# Side-chain swaps in a nanobody against FliT

The starting design was a 122-residue nanobody modelled against the helices and N-terminal tail of the flagellar protein FliT from Gallaecimonas. All structures and binding changes described here came from computation, not experiment.

Target sequence: MTPPLKVQIDALARTLLASAKAREWLALARHDQTTAKLLDSLKPVPAELTAALANLKRAHQEAMALAEAEKQRLSGQINHVRDNQEGLRAYRQMEEIA

Starting nanobody, numbered sequentially along its chain: EVQLQASGGGFVQPGGSLRLSCAASGASWSIILMGWFRQAPGKEREFVSAILMDGPDSHYYADSVKGRFTISRDNSKNTVYLQMNSLRAEDTATYYCAWFDSDSGVSMALYWGQGTQVTVSS

Modelled complex:
Amino acid sequence: MTPPLKVQIDALARTLLASAKAREWLALARHDQTTAKLLDSLKPVPAELTAALANLKRAHQEAMALAEAEKQRLSGQINHVRDNQEGLRAYRQMEEIA
Amino acid sequence: EVQLQASGGGFVQPGGSLRLSCAASGASWSIILMGWFRQAPGKEREFVSAILMDGPDSHYYADSVKGRFTISRDNSKNTVYLQMNSLRAEDTATYYCAWFDSDSGVSMALYWGQGTQVTVSS
């Protein structure tokens, strides 16, 4: 026996958002896998769960947007480090010719 | 694997109170929801209460216990508590602790400890 499905769906929605807002990306990935397993178990989807599942979809989309925004921020930081190393490579090449 | 240890049951008169506790062990960072079910003799197991373990405080109650039972958590111990007030004869049952986690999502598999008996009688 499990908690009512509406409770499980609401809990997943809240947990997905909480993990993303806390930048706990490994936890978010695990909760995403649980979400996929739950959705696979609900085929066909009972009509009484439509609203709860729509809310879960919105939470999942928001969590993914937060993850993408963090990825973009980190990519920018990595590019700035790479730009500094391009100058270092140019300097090293000059030393090898001399 | 996560294991549950439920405790706090006993014998109490109508109108009395009991506090159940359930600790999860096995270092499960993936626990999403913990809660309580109960089963009276000759009846199907029914949902009592649950609480979100990861994220904001969100509490869930069966209608039959709203206003009388309060669920709470201590995340540092992966423990939930059920404060049962204004107990009635119909609350007599074996109370089981259960949880829902990320690794068990497909079956919604619950890890059941042994139940704790609550008996409400004059």

The nanobody's framework residues Phe37, Arg45 and Phe47 covered the target's tail, Met1 to Pro4. Its Leu33, Leu52, Ser58 and Tyr60 lay along the target helix bearing Val7, Asp10, Ala11 and Arg14, while its CDR3 loop reached target Arg30, His31 and Thr34. Each mutant was compared with the parent, meaning the best design up to that point.

## Serine 30 to aspartate, valine 106 to glycine

Ser30 in CDR1 only grazed target His31, and Val106 in CDR3 brushed target Lys37. Together the swaps were expected to help binding, and the mutant became the parent. Asp30 packed on target Ala27 and formed a salt bridge with target Arg30, while Gly106 made a backbone-to-backbone hydrogen bond with target Thr34. Glycine may have let the loop settle closer, but either swap could explain the gain.

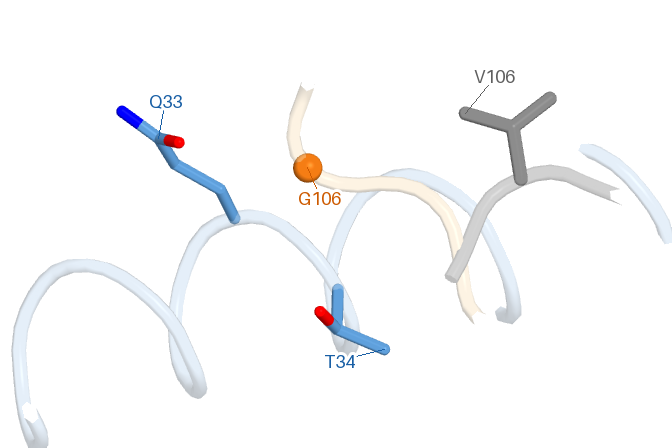
Valine 106 to glycine near target Gln33 and Thr34, with the old binder overlaid on the new pose (old side chain gray, new orange, target blue). Throughout, dashed lines are the polar contacts of just the one model drawn; the text goes by what most predictions agree on, which may be fewer bonds.

## Leucine 33 to phenylalanine

The parent's Leu33, in CDR1, rested on target Ala11. This swap was expected to help and was carried forward. The ring spread across target Pro3, Val7, Gln8 and Ala11, plausibly burying more nonpolar surface. The binder's Asp54 also lost an unfavorable approach to target Glu24.

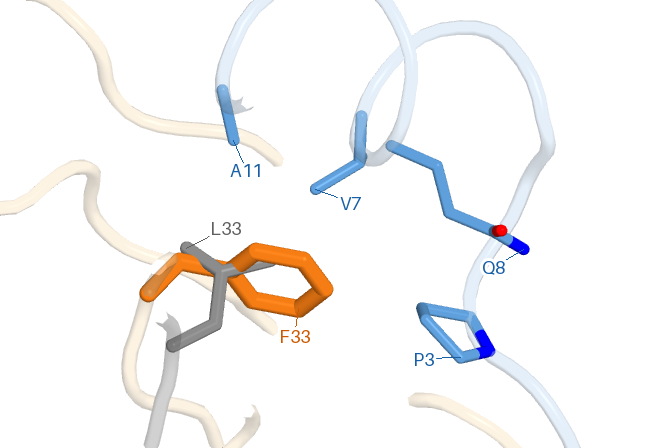
Leucine 33 to phenylalanine beside target Pro3, Val7, Gln8 and Ala11.

## Phenylalanine 33 to leucine, serine 102 to proline, methionine 108 to serine

Phe33 covered the patch just described. In CDR3, Ser102 hydrogen-bonded to target His31 and Thr34, and Met108 packed on target Gln8, Leu12 and Thr34. The trio was expected to hurt. The pose shifted, Ser108 found no steady partner, and the binder's Gly105 and Gly106 lost their backbone bonds to target Lys37 and Thr34. A loosened CDR3 seemed likely, though no single swap could be blamed.

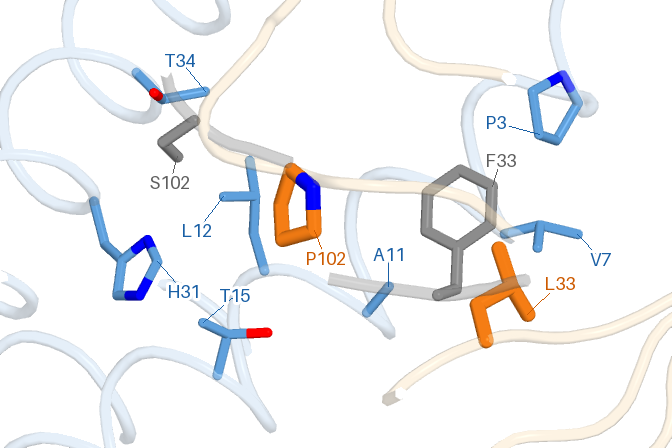
Phenylalanine 33 to leucine and serine 102 to proline, with target Val7, Ala11, Thr15, His31 and Thr34.

## Serine 58 to threonine

Ser58 in CDR2 hydrogen-bonded to target Arg14. Adding a methyl group here was expected to hurt. Thr58 kept the bond, and the binder's distant Met108 lost touch with target Gln8, so the local contacts offered no clear explanation.

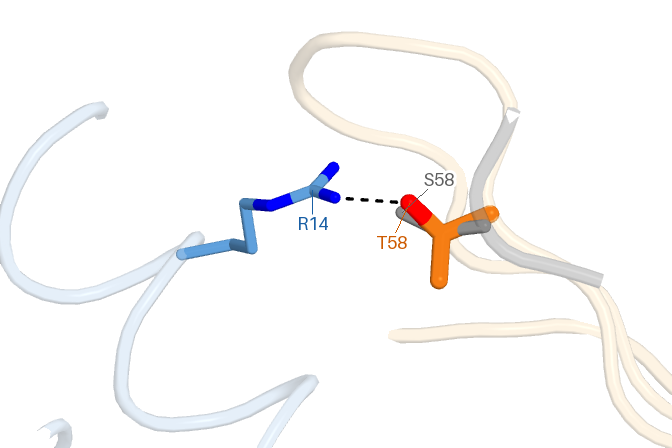
Serine 58 to threonine next to target Arg14.

## Tryptophan 29 to arginine, glycine 55 to proline, aspartate 103 to glutamate

Trp29 in CDR1 had no steady contact, while Gly55 in CDR2 and Asp103 in CDR3 skimmed target Arg14 and Arg30, respectively. The expected effect was to hurt binding. The replacements engaged the target no more closely, and although the binder's Gly106 gained a bond to target Gln33, the contacts left the decline unexplained.

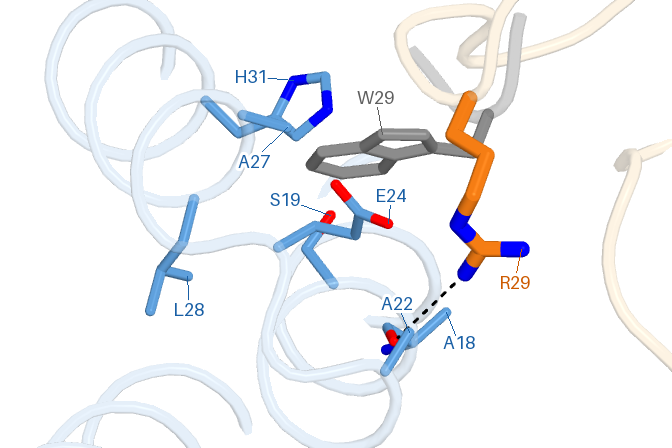
Tryptophan 29 to arginine, with target Glu24, Ala27, Leu28 and His31.

## Aspartate 54 to arginine, serine 58 to threonine

Asp54 in CDR2 packed on target Arg14 and Ala18 and bonded to Arg14 through its backbone; Ser58 bonded to the same arginine. The pair was expected to make little difference, so the parent stayed. Arg54 formed a salt bridge with target Glu24 and a hydrogen bond to the backbone of target Ala18. Since Thr58 alone had been unfavorable, the arginine probably offset its cost.

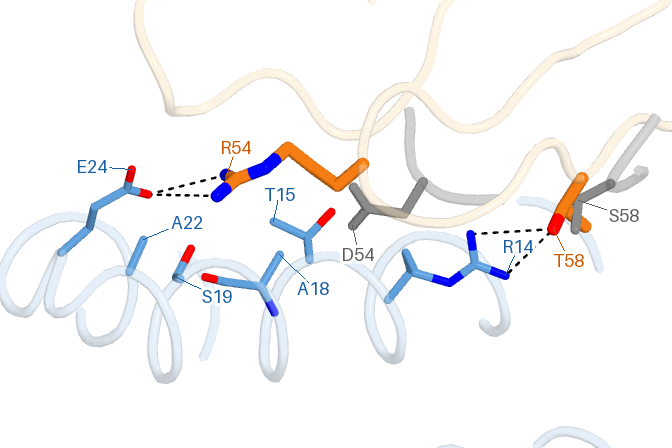
Aspartate 54 to arginine and serine 58 to threonine, near target Arg14, Ala18 and Glu24.

## Leucine 52 to valine, aspartate 101 to glutamate, glycine 105 to proline

Leu52 in CDR2 packed on target Asp10, Ala11 and Arg14. In CDR3, Asp101 had no steady partner, and Gly105's backbone bonded to target Lys37. These swaps were expected to hurt badly. No reliable pose emerged, leaving only guesses: valine has less reach than leucine, and proline restricts a backbone that glycine leaves flexible.

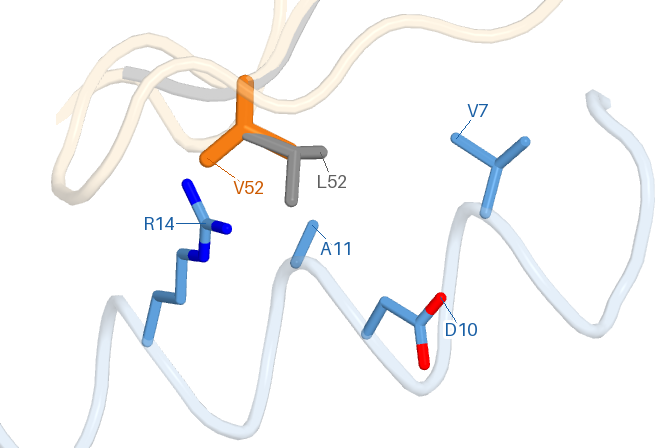
Leucine 52 to valine, overlaid on the parent's pose beside target Val7, Asp10, Ala11 and Arg14.

## Isoleucine 32 to tyrosine, aspartate 54 to glycine, serine 102 to proline

Ile32 in CDR1 packed on target Ala11 and Leu12, Asp54 lay against target Arg14 and Ala18, and Ser102 bonded to target His31 and Thr34. The combination was expected to hurt severely. Tyr32 sat on target Thr15 and His31 instead, Gly54 kept only its backbone bond, and the binder's Gly105, Gly106 and Ser107 all lost hydrogen bonds. Several small disruptions may have added up.

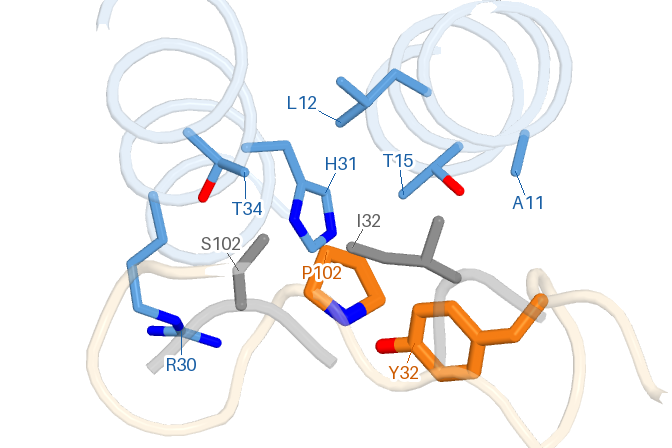
Serine 102 to proline and isoleucine 32 to tyrosine, among target Ala11, Leu12, Thr15, His31 and Thr34.

## Serine 102 to proline

Besides bonding to target His31 and Thr34, Ser102 packed on target Arg30 and His31. Replacing it alone was expected to hurt. Pro102 lay on target Thr15 without those bonds, and the binder's Gly105 released target Lys37. The binder's Asp103 gained a salt bridge to target Arg30 while its Asp30 lost one. Serine's hydroxyl probably helped position the loop.

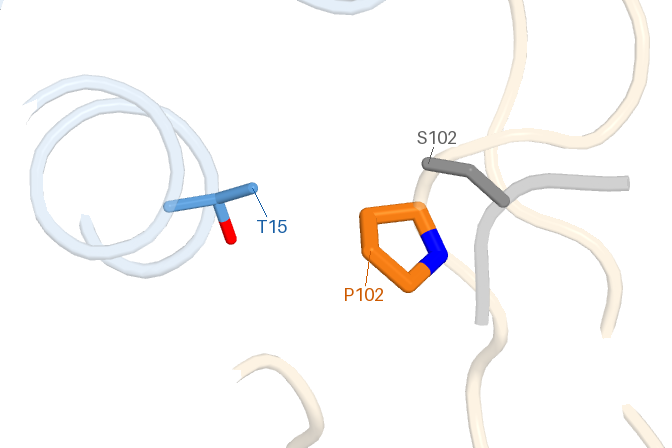
Serine 102 to proline near target Thr15, with the old binder overlaid on the new pose.

## Aspartate 57 to proline

Asp57 in CDR2 made no lasting contact with the target. Proline here was expected to hurt. It merely grazed target Arg14, so the contacts gave no reason; placing it directly after the binder's Pro56 may have strained the loop.

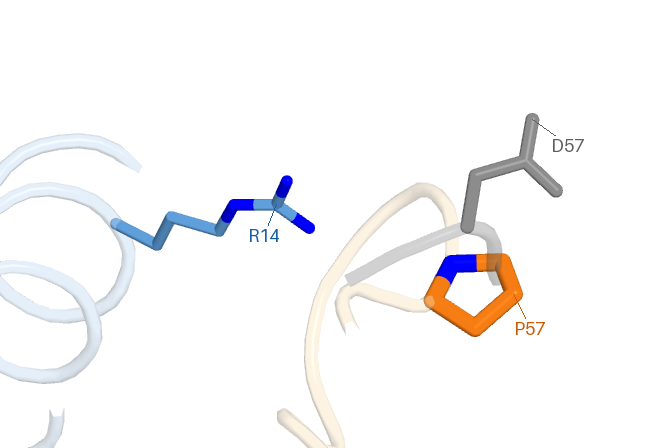
Aspartate 57 to proline beside target Arg14.

## Aspartate 30 to leucine, leucine 52 to tyrosine, glycine 105 to tyrosine

Asp30 paired with target Arg30, Leu52 lay on target Asp10, Ala11 and Arg14, and Gly105 bonded to target Lys37. The three swaps were expected to hurt greatly, and the mutant could not be placed with confidence. Bulky rings at two closely fitted positions might have crowded the interface, but no cause was isolated.

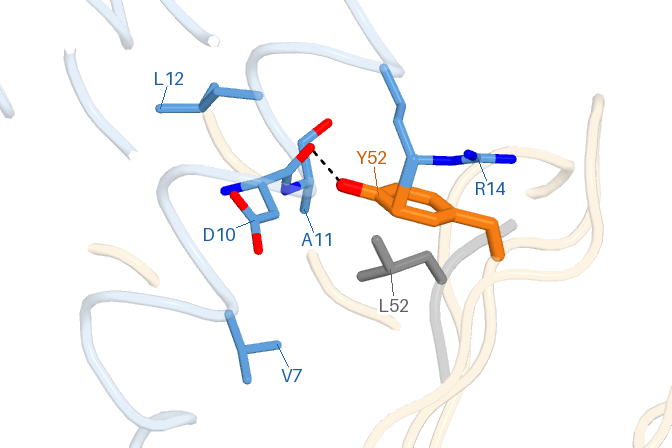
Leucine 52 to tyrosine, with target Val7, Asp10, Ala11, Leu12 and Arg14.

## Phenylalanine 33 to leucine, aspartate 54 to arginine, serine 58 to threonine

Phe33 spanned target Pro3, Val7, Gln8 and Ala11, while Asp54 and Ser58 both engaged target Arg14. This set was expected to help, and all three swaps entered the new parent. Leu33 touched only target Ala11, Arg54 paired with target Glu24, and Thr58 packed on target Arg14. The binder's Phe100 also reached target Gln8, perhaps using space the ring had vacated. The two CDR2 swaps had been neutral without Leu33, so leucine made the difference here, despite phenylalanine's earlier advantage. The preference at position 33 apparently depended on the other residues.

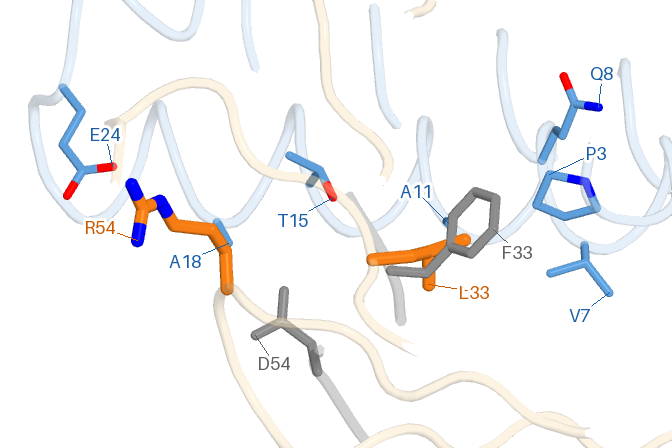
Phenylalanine 33 to leucine and aspartate 54 to arginine, with target Gln8, Ala11, Ala18 and Glu24.

## Isoleucine 32 to threonine, aspartate 103 to glutamate, serine 107 to leucine

Ile32 now packed on target Ala11 and His31, Asp103 brushed target Arg30, and Ser107 in CDR3 hydrogen-bonded to target Lys37. Changing all three was expected to hurt. Thr32 moved to target Thr15, Glu103 grazed target Thr34, and Leu107 packed on target Gln8 and Leu12. That new packing may not have repaid the losses, which included the binder's Phe100 leaving target Gln8.

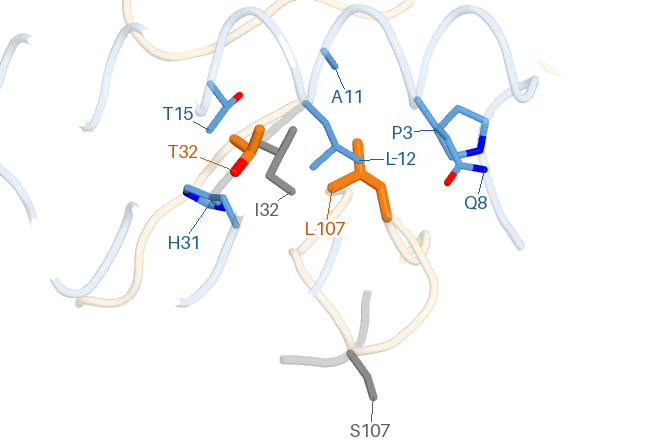
Serine 107 to leucine and isoleucine 32 to threonine near target Gln8, Leu12, Thr15 and His31, with the old binder overlaid on the new pose.

## Aspartate 30 to glutamine, serine 102 to glycine, leucine 110 to phenylalanine

Asp30 held its salt bridge to target Arg30, Ser102 bonded to target His31 and Thr34, and Leu110 in CDR3 skimmed target Met1 and Thr2. The mutant's swaps were expected to hurt substantially. Gln30 still packed on target Arg30, and Phe110 reached target Pro3. Gly102, however, kept only a backbone bond to target Thr34, and the binder's Gly105 and Gly106 lost backbone bonds. The missing hydroxyl was a plausible, unproven cause.

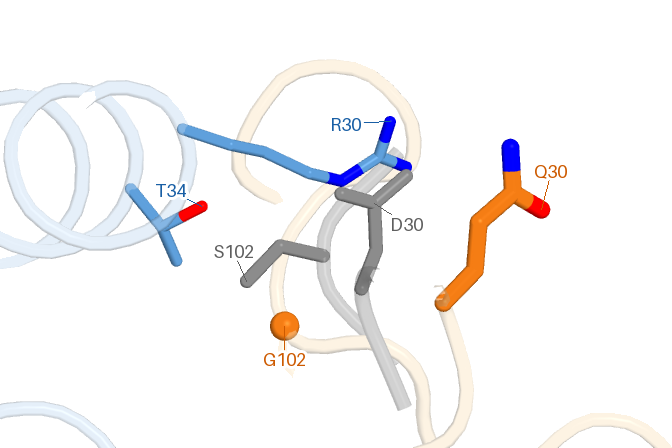
Serine 102 to glycine and aspartate 30 to glutamine near target Arg30 and Thr34, with the old binder overlaid on the new pose.

## Serine 102 to proline in the updated parent

Ser102 still packed on target Arg30 and bonded to target His31 and Thr34. In this background, proline was expected to hurt badly. It touched target His31 and made a backbone bond to target Thr34, but the binder's Gly105 and Gly106 again lost backbone bonds. This strengthened the inference that serine supported the loop's grip.

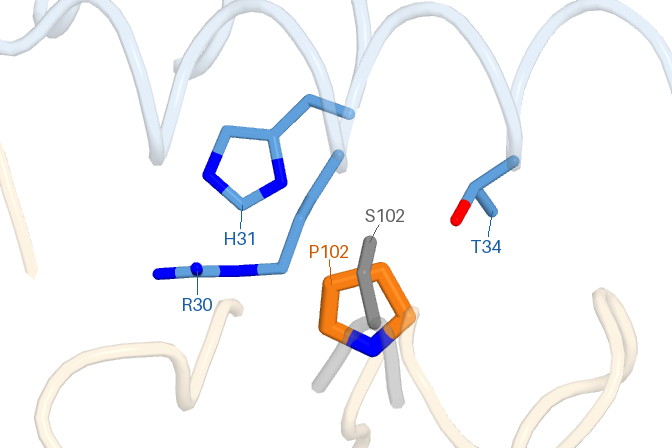
Serine 102 to proline beside target Arg30, His31 and Thr34.

## Aspartate 30 to arginine

The binder's Asp30 packed against the target's Arg30 and formed a salt bridge with it. Reversing the charge was expected to help, and the swap was kept. It brought two positive side chains close together, which would ordinarily be costly, and the binder's Ser107 lost its bond to target Lys37. However, the binder's Trp29 now packed on target Leu26, Ala27 and Arg30. Burying that large ring probably outweighed the lost attraction.

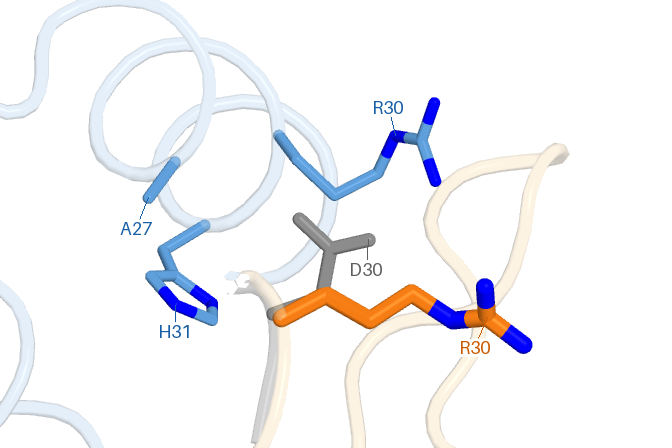
Aspartate 30 to arginine near target Ala27, Arg30 and His31.

## Leucine 52 to phenylalanine

Leu52 sat on target Ala11 and Arg14. The swap was expected to hurt sharply. Phe52 added contact with target Asp10, and CDR2 gained hydrogen bonds to target Arg14, but the pose shifted and the binder's Trp29 lost its packing. Alongside the valine and tyrosine mutants, this suggested that the site suited leucine's particular size and shape.

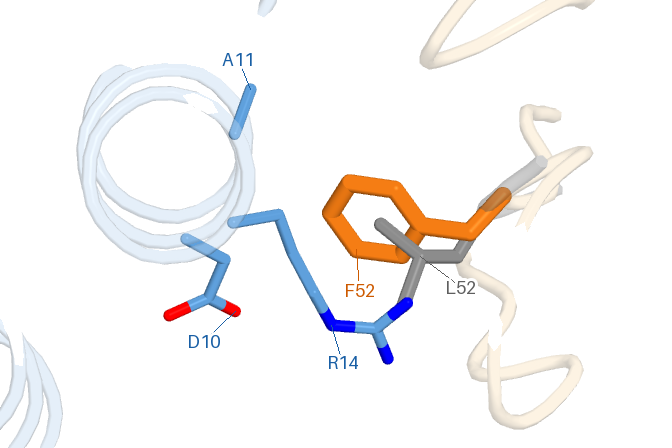
Leucine 52 to phenylalanine beside target Asp10, Ala11 and Arg14, with the old binder overlaid on the new pose.

## The resulting design

The best design was the mutant that introduced arginine at position 30: EVQLQASGGGFVQPGGSLRLSCAASGASWRIILMGWFRQAPGKEREFVSAILMRGPDTHYYADSVKGRFTISRDNSKNTVYLQMNSLRAEDTATYYCAWFDSDSGGSMALYWGQGTQVTVSS

It differed from the start by Arg30, Arg54, Thr58 and Gly106, position 33 having returned to leucine. Its modelled interface was confident, and it was predicted to bind far better than the starting design.

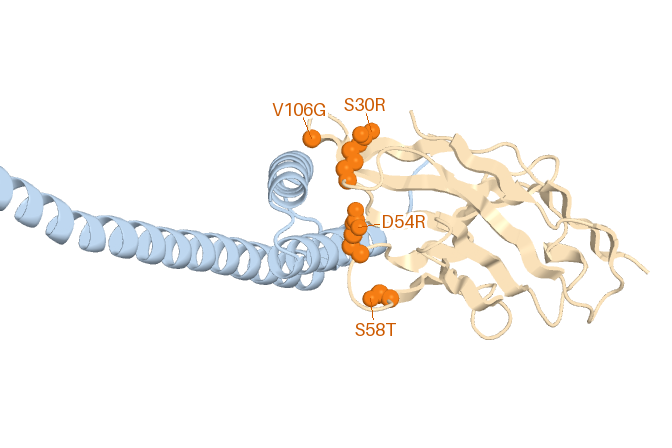
The final complex, with the target pale blue, the binder pale orange and side chains that differ from the start as orange spheres.

## What the predictions favored against FliT

The favored binder covered the target's tail with Phe37 and Phe47, and the adjoining helix with Ile32, Leu33, Leu52, Tyr60, Phe100 and Met108. Of these, Phe37, Phe47, Tyr60 and Phe100 were never varied. In CDR3, the predictions favored a small hydroxyl at 102 for target His31 and Thr34, with glycines at 105 and 106 presenting backbone to target Lys37 and Thr34. Arg54 complemented target Glu24, though it and Thr58 improved predicted binding only together with Leu33. Arginine at binder position 30 was preferred over aspartate, apparently because it let Trp29 pack on target Leu26, Ala27 and Arg30.

The predictions argued against replacing Ser102 or Leu52, against proline at 57, and against Thr58 by itself. Above all, they disfavored adding local contacts at the expense of CDR3's backbone bonds or Trp29's packing.